Student: The target is adenosylcobinamide amidohydrolase from Brevibacillus: MQFIKDWYLDVNEKRVLIHYPKGFRACSSAVFGGGISEAKWVLNQYVGKSYLSDNPEEDIRRFVLQNQAIPEQTIGLLTAACVEDVGVSTLKGDEFELCAIVTTGVGNAARAGTVEQRYNAYAAGTINTVVFIDGNLTDGALVNAVITATEAKTIALAEMGISDGEGRGATGTTTDAIVVAATCDQSHYQSVHPYAGTATNLGHAIACAVRDATRMALTHELNRKERRSAE

The starting nanobody, numbered sequentially along its chain, is: QLQLVESGGGLVQPGGSLRLSCEASGFPIRFLLMGWYRQAPGKQRELVAFIDVFDTIRYADSVKGRFTISRDNAKNTVYLQMNSLRPEDTAIYYCAAFRLDGAEPRRYWGKGTPVTVSS

Predicted structure:
């Protein structure tokens, strides 16, 4: 499936894989290749709910190689979510086109500031949000886009009434991650986006796509779990 | 909090029609998975019709083409239009709502409304 020129998006029961051969710049909280970086792949890999590792970077490196990708050019995420429940939403606007790709598993849903248990080892994320943008963003806009995407994820959870198991509204899970990637490909678009807040055209599109993709993933999860319980 | 109240059941002749309503309170149904289930005497409860957050609809094979699920988000109400009723449709009909709350769906059920199809 291809929504953005020169992009490849591949999803199976094991992972989401994004490849942009020309390379992209990203801002992310990913355990592998996170921060502000340049890459050619994004991998969101299923590892199951019992996964707990002192060295998730080495685990992700193996998964990257298994997918015929290059670790030094890959942003890697782990998820306990059912990857086939993925939500995907695309929007095109002035001087950009973008896709939000979200996997959710809300078994460890949590409200920021109220979590009582903490881990000293990496646990797999259960809401992983990838926003892949064909467009020219500054580094400041990439960081701004992470803010906007986080707001949209939180609103999607609130709208669907996801709770933290104690009756409080959840804002995420204990292990969420976000990747915002921008192609910065001047052969596709010329204008530079210095901001991505909710009042900008780009930021509005990010918020809508992330909210819709998150709601889609949550709906898929609920549908699957409801069918399983009826069996 | 979330409560479901069914209405519209009753006695009807074969070939007739009924419209069931399920009014929800305490949470907007536009963010819920909603369904109609039925249970005949001596049988297990079964899905009749289902509508999700994106208005994707699923029907049991036995009612497809005869029953229509719909919702009115402004009235916070889900409907089941039942046409061409048969004696086999005799059951207590339950409105159901489902939302995620942790690992398993949280289920909310109405008290049910009886439907009898007989001469």
């Amino acid at each position: 499936m291809q929504f953005i020129k020169d992009w490849y998006l591949d999803v199976n029961e094991k992972r989401v894989l994004i490849h942009y051969p020309k390379g992209f710049r990203a801002c992310s909280s990913a355990v592998f290749g996170g921060g502000i970086s340049e890459a050619k792949w994004v991998l969101n890999q299923y590892v199951g709910k019992s996964y707990l590792s002192d060295n998730p970077e080495e685990d992700i490196r193996r998964f990257v190689l298994q997918n015929q990708a290059i670790p030094e050019q890959t942003i890697g995420l782990l998820t306990a979510a059912c990857v086939e429940d993925v939500g995907v939403s695309t929007l095109k606007g002035d001087e950009f086109e973008l896709c939000a790709i979200v996997t959710t598993g809300v078994g460890n849903a949590a409200r920021a500031g109220t979590v009582e248990q903490r881990y000293n080892a990496y646990a797999a994320g259960t809401i992983n949000t990838v926003v892949f943008i064909d467009g020219n963003l500054t580094d400041g806009a990439l960081v701004n886009a992470v803010i906007t995407a986080t707001e949209a994820k939180t609103i999607a959870l609130a709208e669907m009434g996801i709770s933290d198991g104690e009756g409080r509204g959840a804002t995420g899970t204990t292990t969420d991650a976000i990747v915002v990637a921008a192609t910065c490909d001047q052969s596709h678009y010329q204008s530079v986006h210095p901001y991505a807040g909710t009042a900008t055209n780009l930021g509005h599109a990010i918020a809508c796509a992330v909210r819709d993709a998150t709601r889609m993933a949550l709906t898929h999860e609920l549908n699957r779990k409801e069918r399983r319980s009826a069996e | 909090q979330l409560q479901l109240v069914e209405s519209g059941g009753g006695l009807v002749q074969p070939g007739g029609s009924l419209r069931l309503s399920c009014e929800a309170s305490g949470f907007p149904i536009r963010f819920l998975l909603m369904g109609w289930y039925r249970q005949a005497p001596g049988k297990q409860r079964e899905l009749v019709a289902f509508i999700d957050v994106f208005d994707t609809i699923r029907y049991a094979d036995s009612v497809k083409g005869r029953f229509t699920i719909s919702r009115d988000n402004a009235k916070n109400t889900v409907y089941l239009q039942m046409n061409s009723l048969r004696p086999e449709d005799t059951a207590i009909y339950y409105c159901a709502a489902f939302r995620l709350d942790g690992a398993e769906p949280r289920r909310y059920w109405g008290k049910g409304t009886p439907v009898t199809v007989s001469s």

All structures and binding changes here are computed predictions, unconfirmed by measurement.

Is binding impaired by P105D?

Tutor: Yes, it is predicted to be severely impaired. Pro105, in the binder's CDR3, rests against Leu222, Lys225 and Glu226 on a target helix. With aspartate, no reliable bound arrangement emerges. A plausible reason is that a nonpolar ring gives way to a negative charge beside the already negative Glu226.

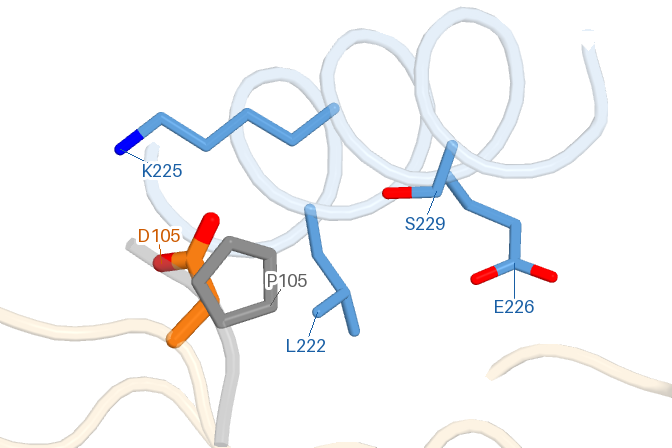
P105D, with the old side chain in gray, the new one in orange, and target residues Leu222, Lys225, Glu226 and Ser229 in blue. Throughout, dashed lines are the polar contacts of just the one model drawn; the text counts only contacts that most of the models share.

Student: Should E104R be avoided?

Tutor: Yes, predicted binding drops. Glu104 in CDR3 only grazes the target's Arg228 and Ser229, and the candidate cannot be placed with confidence, so contacts explain little. Reversing the charge may turn a distant attraction to Arg228 into repulsion.

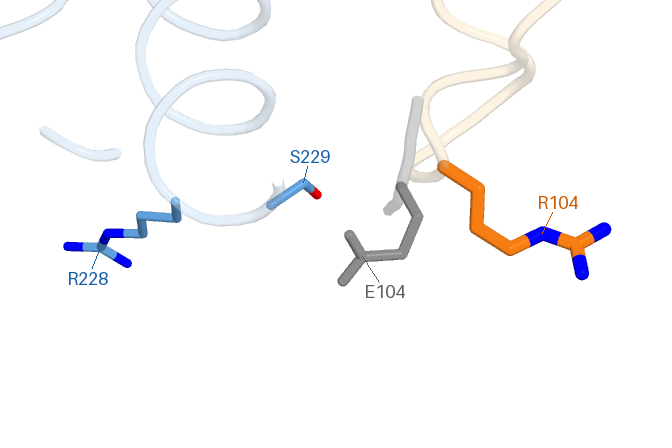
E104R beside the target's Arg228 and Ser229.

Student: Does the R99N variant hold on to the target more tightly?

Tutor: Seemingly not; its modelled grip loosens. Arg99 in CDR3 lies against Gly161 in a target loop and forms a hydrogen bond to its backbone. Asparagine may be too short to reach, although its position is uncertain.

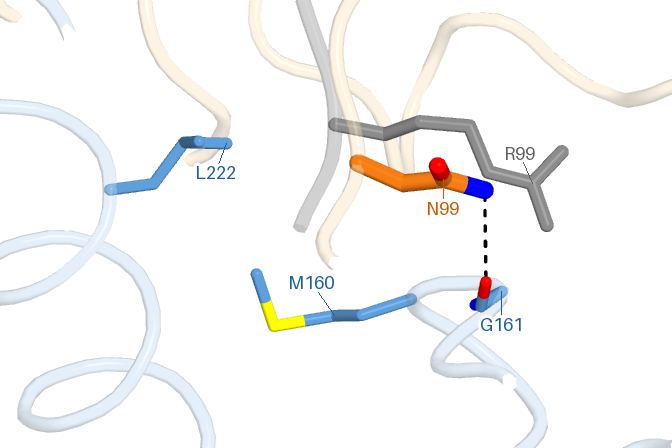
R99N with the target's Met160, Gly161 and Leu222.

Student: Say whether F98R hurts or helps binding to the target.

Tutor: It hurts badly in the prediction. Phe98 in CDR3 leans on the target's Glu226. Arginine might seem a natural partner for that glutamate, but the candidate yields no dependable complex. Perhaps a long, charged side chain cannot be accommodated at this spot.

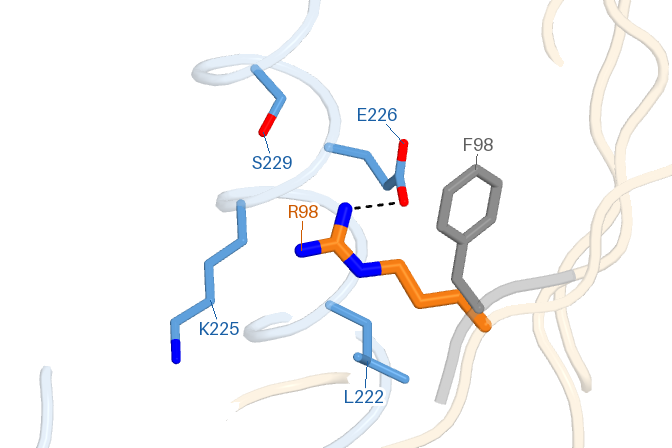
F98R near the target's Leu222, Lys225 and Glu226.

Student: Is binding impaired by F27W together with G102S?

Tutor: Yes, the pair is predicted to impair it. Phe27 in CDR1 touches the target's Gly161, while Gly102 in CDR3 brushes the target's Val106, Gly107 and Lys225. The new contacts are unresolved. Both replacements add bulk, and serine also restricts the backbone more than glycine, so either could be responsible.

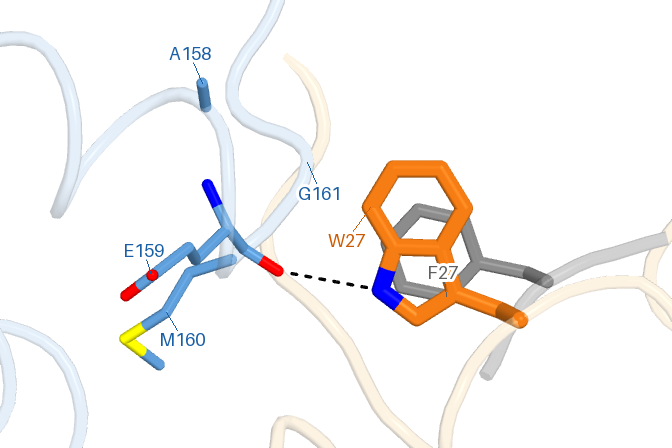
F27W beside the target's Glu159, Met160 and Gly161.

Student: Should F31I be avoided?

Tutor: Yes, computed binding falls sharply. Phe31 in CDR1 sits against the target's Glu159, Met160 and Arg215, and the isoleucine candidate has no trustworthy placement. Since isoleucine is also hydrophobic, the ring's reach or flat shape probably matters.

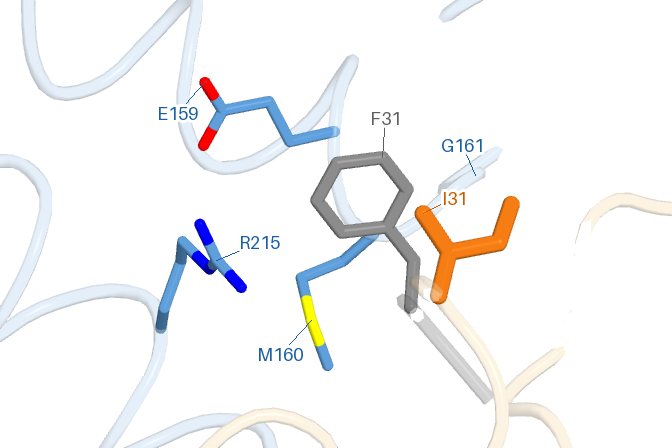
F31I with the target's Glu159, Met160 and Arg215.

Student: Does the variant with F31W and L100I hold on more tightly?

Tutor: Seemingly not; its predicted grip is far looser. Besides enlarging the ring at binder position 31, it alters Leu100 in CDR3, which nestles among the target's Val106, Ile162, Leu218, Glu221 and Leu222. No convincing complex results. Tryptophan may crowd its site, or isoleucine's branch near the backbone may fit this largely hydrophobic patch poorly; the two effects cannot be separated.

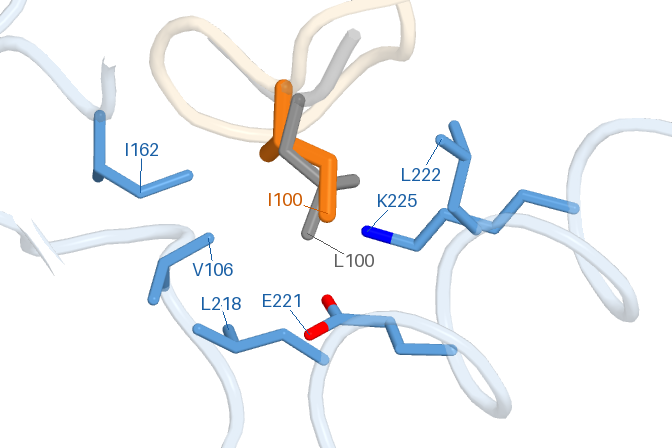
L100I among the target's Val106, Ile162, Leu218, Glu221 and Leu222.

Student: Say whether F54L with F98I hurts or helps binding.

Tutor: It helps greatly, by prediction, and this candidate replaces the start as the working design. In CDR2, Leu54 keeps the contacts Phe54 makes with the target's Met216 and Thr219 but gives up Arg215. The binder's Ile98 still meets the target's Glu226. Elsewhere, binder Val53 settles against target Thr219, and binder Arg30 nears target Arg215, a potentially repulsive pairing. Smaller hydrophobic side chains may let the binder seat better on the helix, but neither replacement can be credited alone.

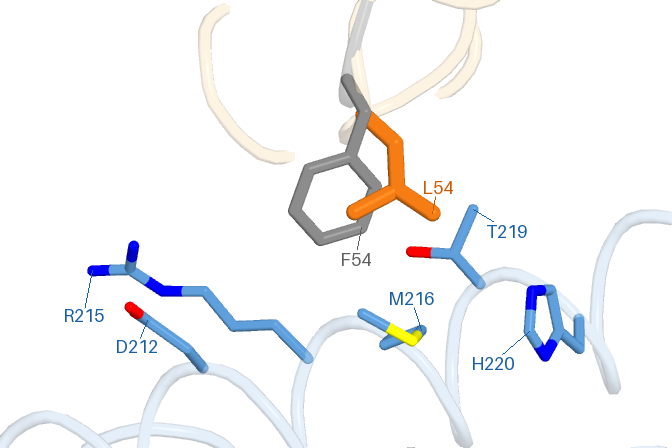
F54L facing the target's Arg215, Met216 and Thr219.

Student: Is binding impaired by I98G?

Tutor: No, it is predicted to be roughly preserved. Where Ile98 presses on the target's Glu226, glycine only skims that residue and Leu222. The binder's Pro105 picks up contact with Glu226, which may compensate. A side chain at 98 thus seems dispensable, though without a clear gain the working design keeps isoleucine.

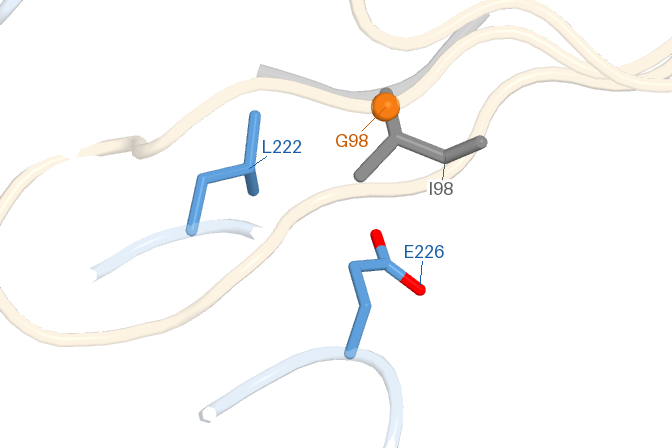
I98G beside the target's Leu222 and Glu226.

Student: Should R107E be avoided?

Tutor: Yes, expected binding drops steeply. In the working design, Arg107 in CDR3 forms a salt bridge with the target's Glu226. The candidate cannot be positioned reliably, but glutamate would presumably exchange that attraction for repulsion between two acids.

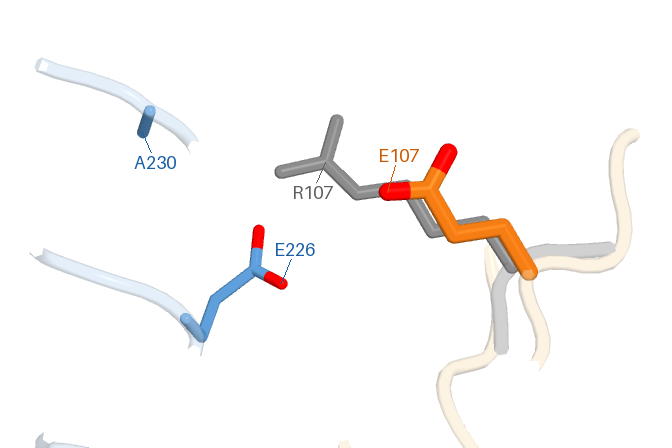
R107E laid onto the earlier design's pose, with the target's Glu226 and Ala230.

Student: Does the F50K variant hold on to the target more tightly?

Tutor: Seemingly yes; its modelled grip tightens. Phe50 in CDR2 hardly reaches the target's Glu226, whereas lysine forms a salt bridge with it. A flexible, positively charged side chain likely makes better use of this position than a ring does. Lys50 joins the working design.

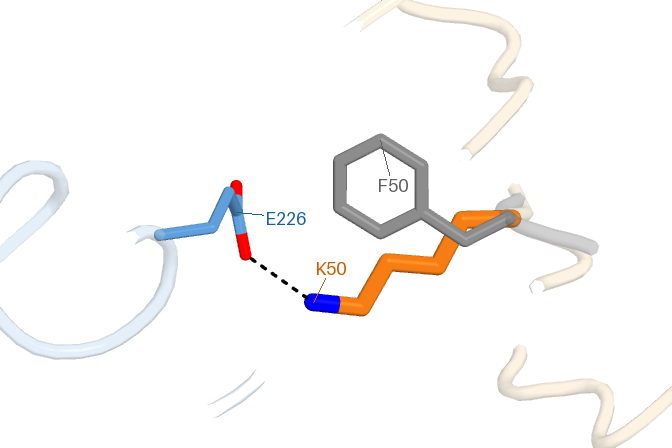
F50K with the target's Glu226.

Student: Say whether L100V hurts or helps binding.

Tutor: It hurts, and the predicted loss is large. The binder's Leu100 touches the target's Val106, Ile162, Glu221 and Leu222. Valine keeps the hydrophobic partners but no longer reaches Glu221. Being a carbon shorter, it probably leaves the site underfilled.

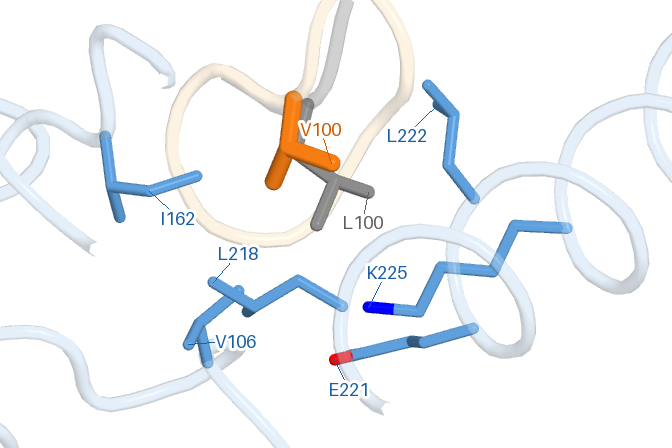
L100V among the target's Val106, Ile162, Glu221 and Leu222.

Student: Is binding impaired by R107K?

Tutor: No, computed binding stays about the same. The binder's Arg107 has a salt bridge to the target's Glu226, plus hydrogen bonds to that residue's backbone and to Ser229. Lysine makes only glancing contact with Glu226, and binder Arg99 also loses its hydrogen bond to target Gly161. The contacts don't explain this tolerance, though retaining a positive charge nearby may be enough. The working design keeps arginine.

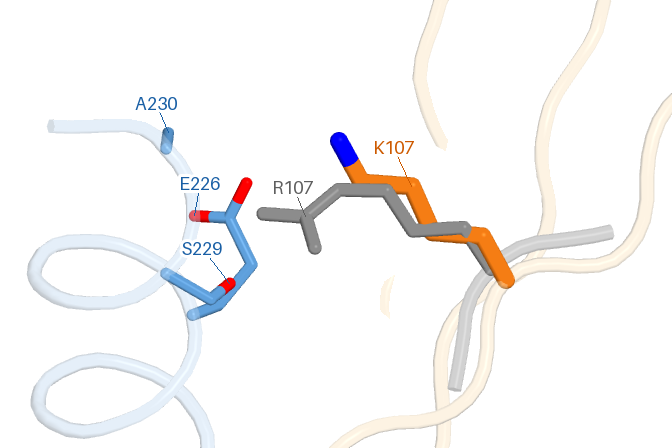
R107K near the target's Glu226, Ser229 and Ala230.

Student: Should L33K combined with G102R be avoided?

Tutor: Yes, predicted binding is much weaker. Leu33 in CDR1 lies against the target's Leu222 and Glu226; lysine gains a salt bridge to Glu226 but loses Leu222. Binder Gly102 only just meets the target's Val106, Gly107 and Ser163, while Arg102 uses its backbone to hydrogen-bond with the target's Lys225.

The whole binder also shifts: its Phe27 moves from target Gly161 to Gly167, and its Phe31 trades target Glu159 for Ile162. The new polar bonds may not repay the disturbed fit, but which replacement causes the loss is unclear.

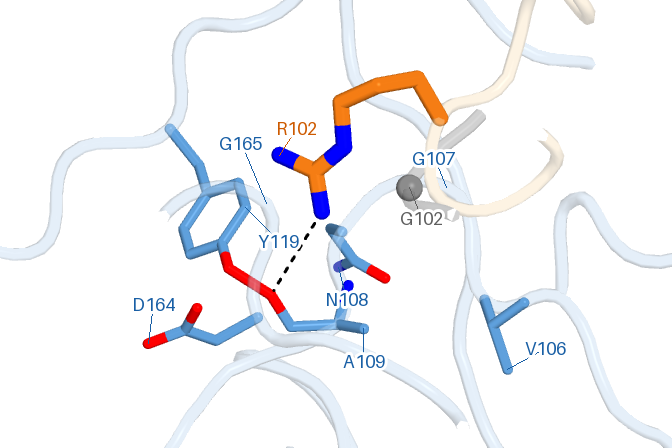
G102R with the target's Val106, Gly107, Asn108 and Asp164.

Student: Does the L100F variant hold on to the target more tightly?

Tutor: Seemingly yes; predicted binding improves, and Phe100 enters the working design. Like leucine, it contacts the target's Val106, Ile162, Glu221 and Leu222, so the larger ring may simply fill the space better. The binder's Ile98 gains contact with target Leu222, and its Pro105 with target Glu226. Hydrogen bonds from binder Asp101 to target Ser163 and from binder Arg107 to target Ser229 disappear, apparently at an affordable cost.

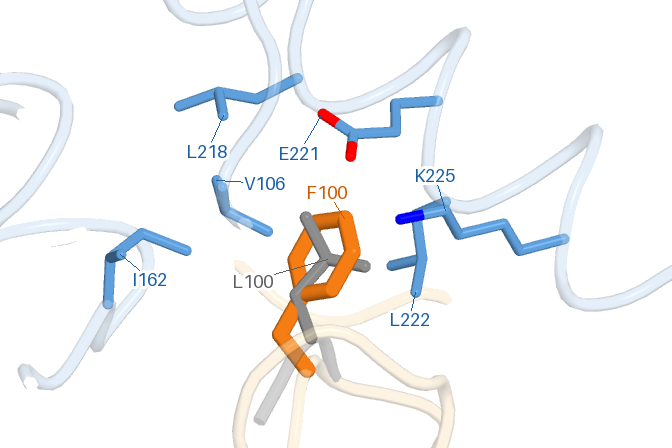
L100F among the target's Val106, Ile162, Glu221 and Leu222.

Student: Which design is best overall?

Tutor: The one carrying F50K, F54L, F98I and L100F, which has a confidently modelled interface and is predicted to bind far better than the start: QLQLVESGGGLVQPGGSLRLSCEASGFPIRFLLMGWYRQAPGKQRELVAKIDVLDTIRYADSVKGRFTISRDNAKNTVYLQMNSLRPEDTAIYYCAAIRFDGAEPRRYWGKGTPVTVSS

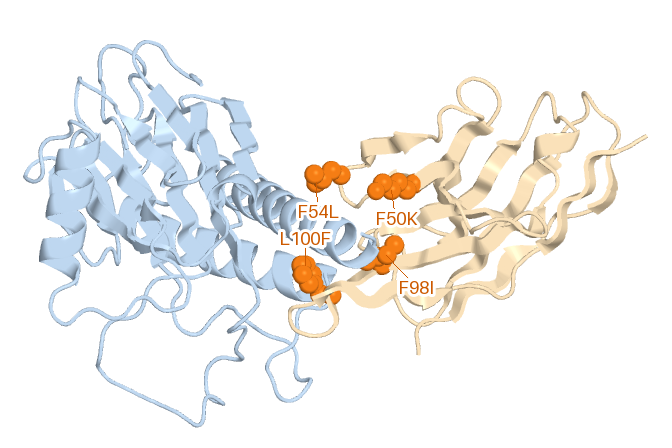
The whole final complex, with the target in pale blue, the binder in pale orange and the side chains that differ from the start as orange spheres.

Student: What does this target want from a binder?

Tutor: The predictions favor a large hydrophobic side chain at binder position 100, between the target's loop residues Val106 and Ile162 and its helical Glu221 and Leu222. Phenylalanine ranks above leucine, and valine far below. They also favor keeping the binder's Phe31 ring, Pro105 against the helix and Arg99 within reach of the target's Gly161 backbone. Leucine at binder position 54 and isoleucine at 98 do better as a pair than two phenylalanines, although 98 also tolerates glycine.

Near the target's Glu226, they favor positive charge at particular binder positions: arginine or lysine at 107, and lysine at 50, though its salt bridge is not evident in the final complex. They disfavor acids at 105 and 107, arginine at 98 and 104, and the combinations F27W with G102S, F31W with L100I, and L33K with G102R. Complementary charge appears to help only where the surrounding fit is preserved.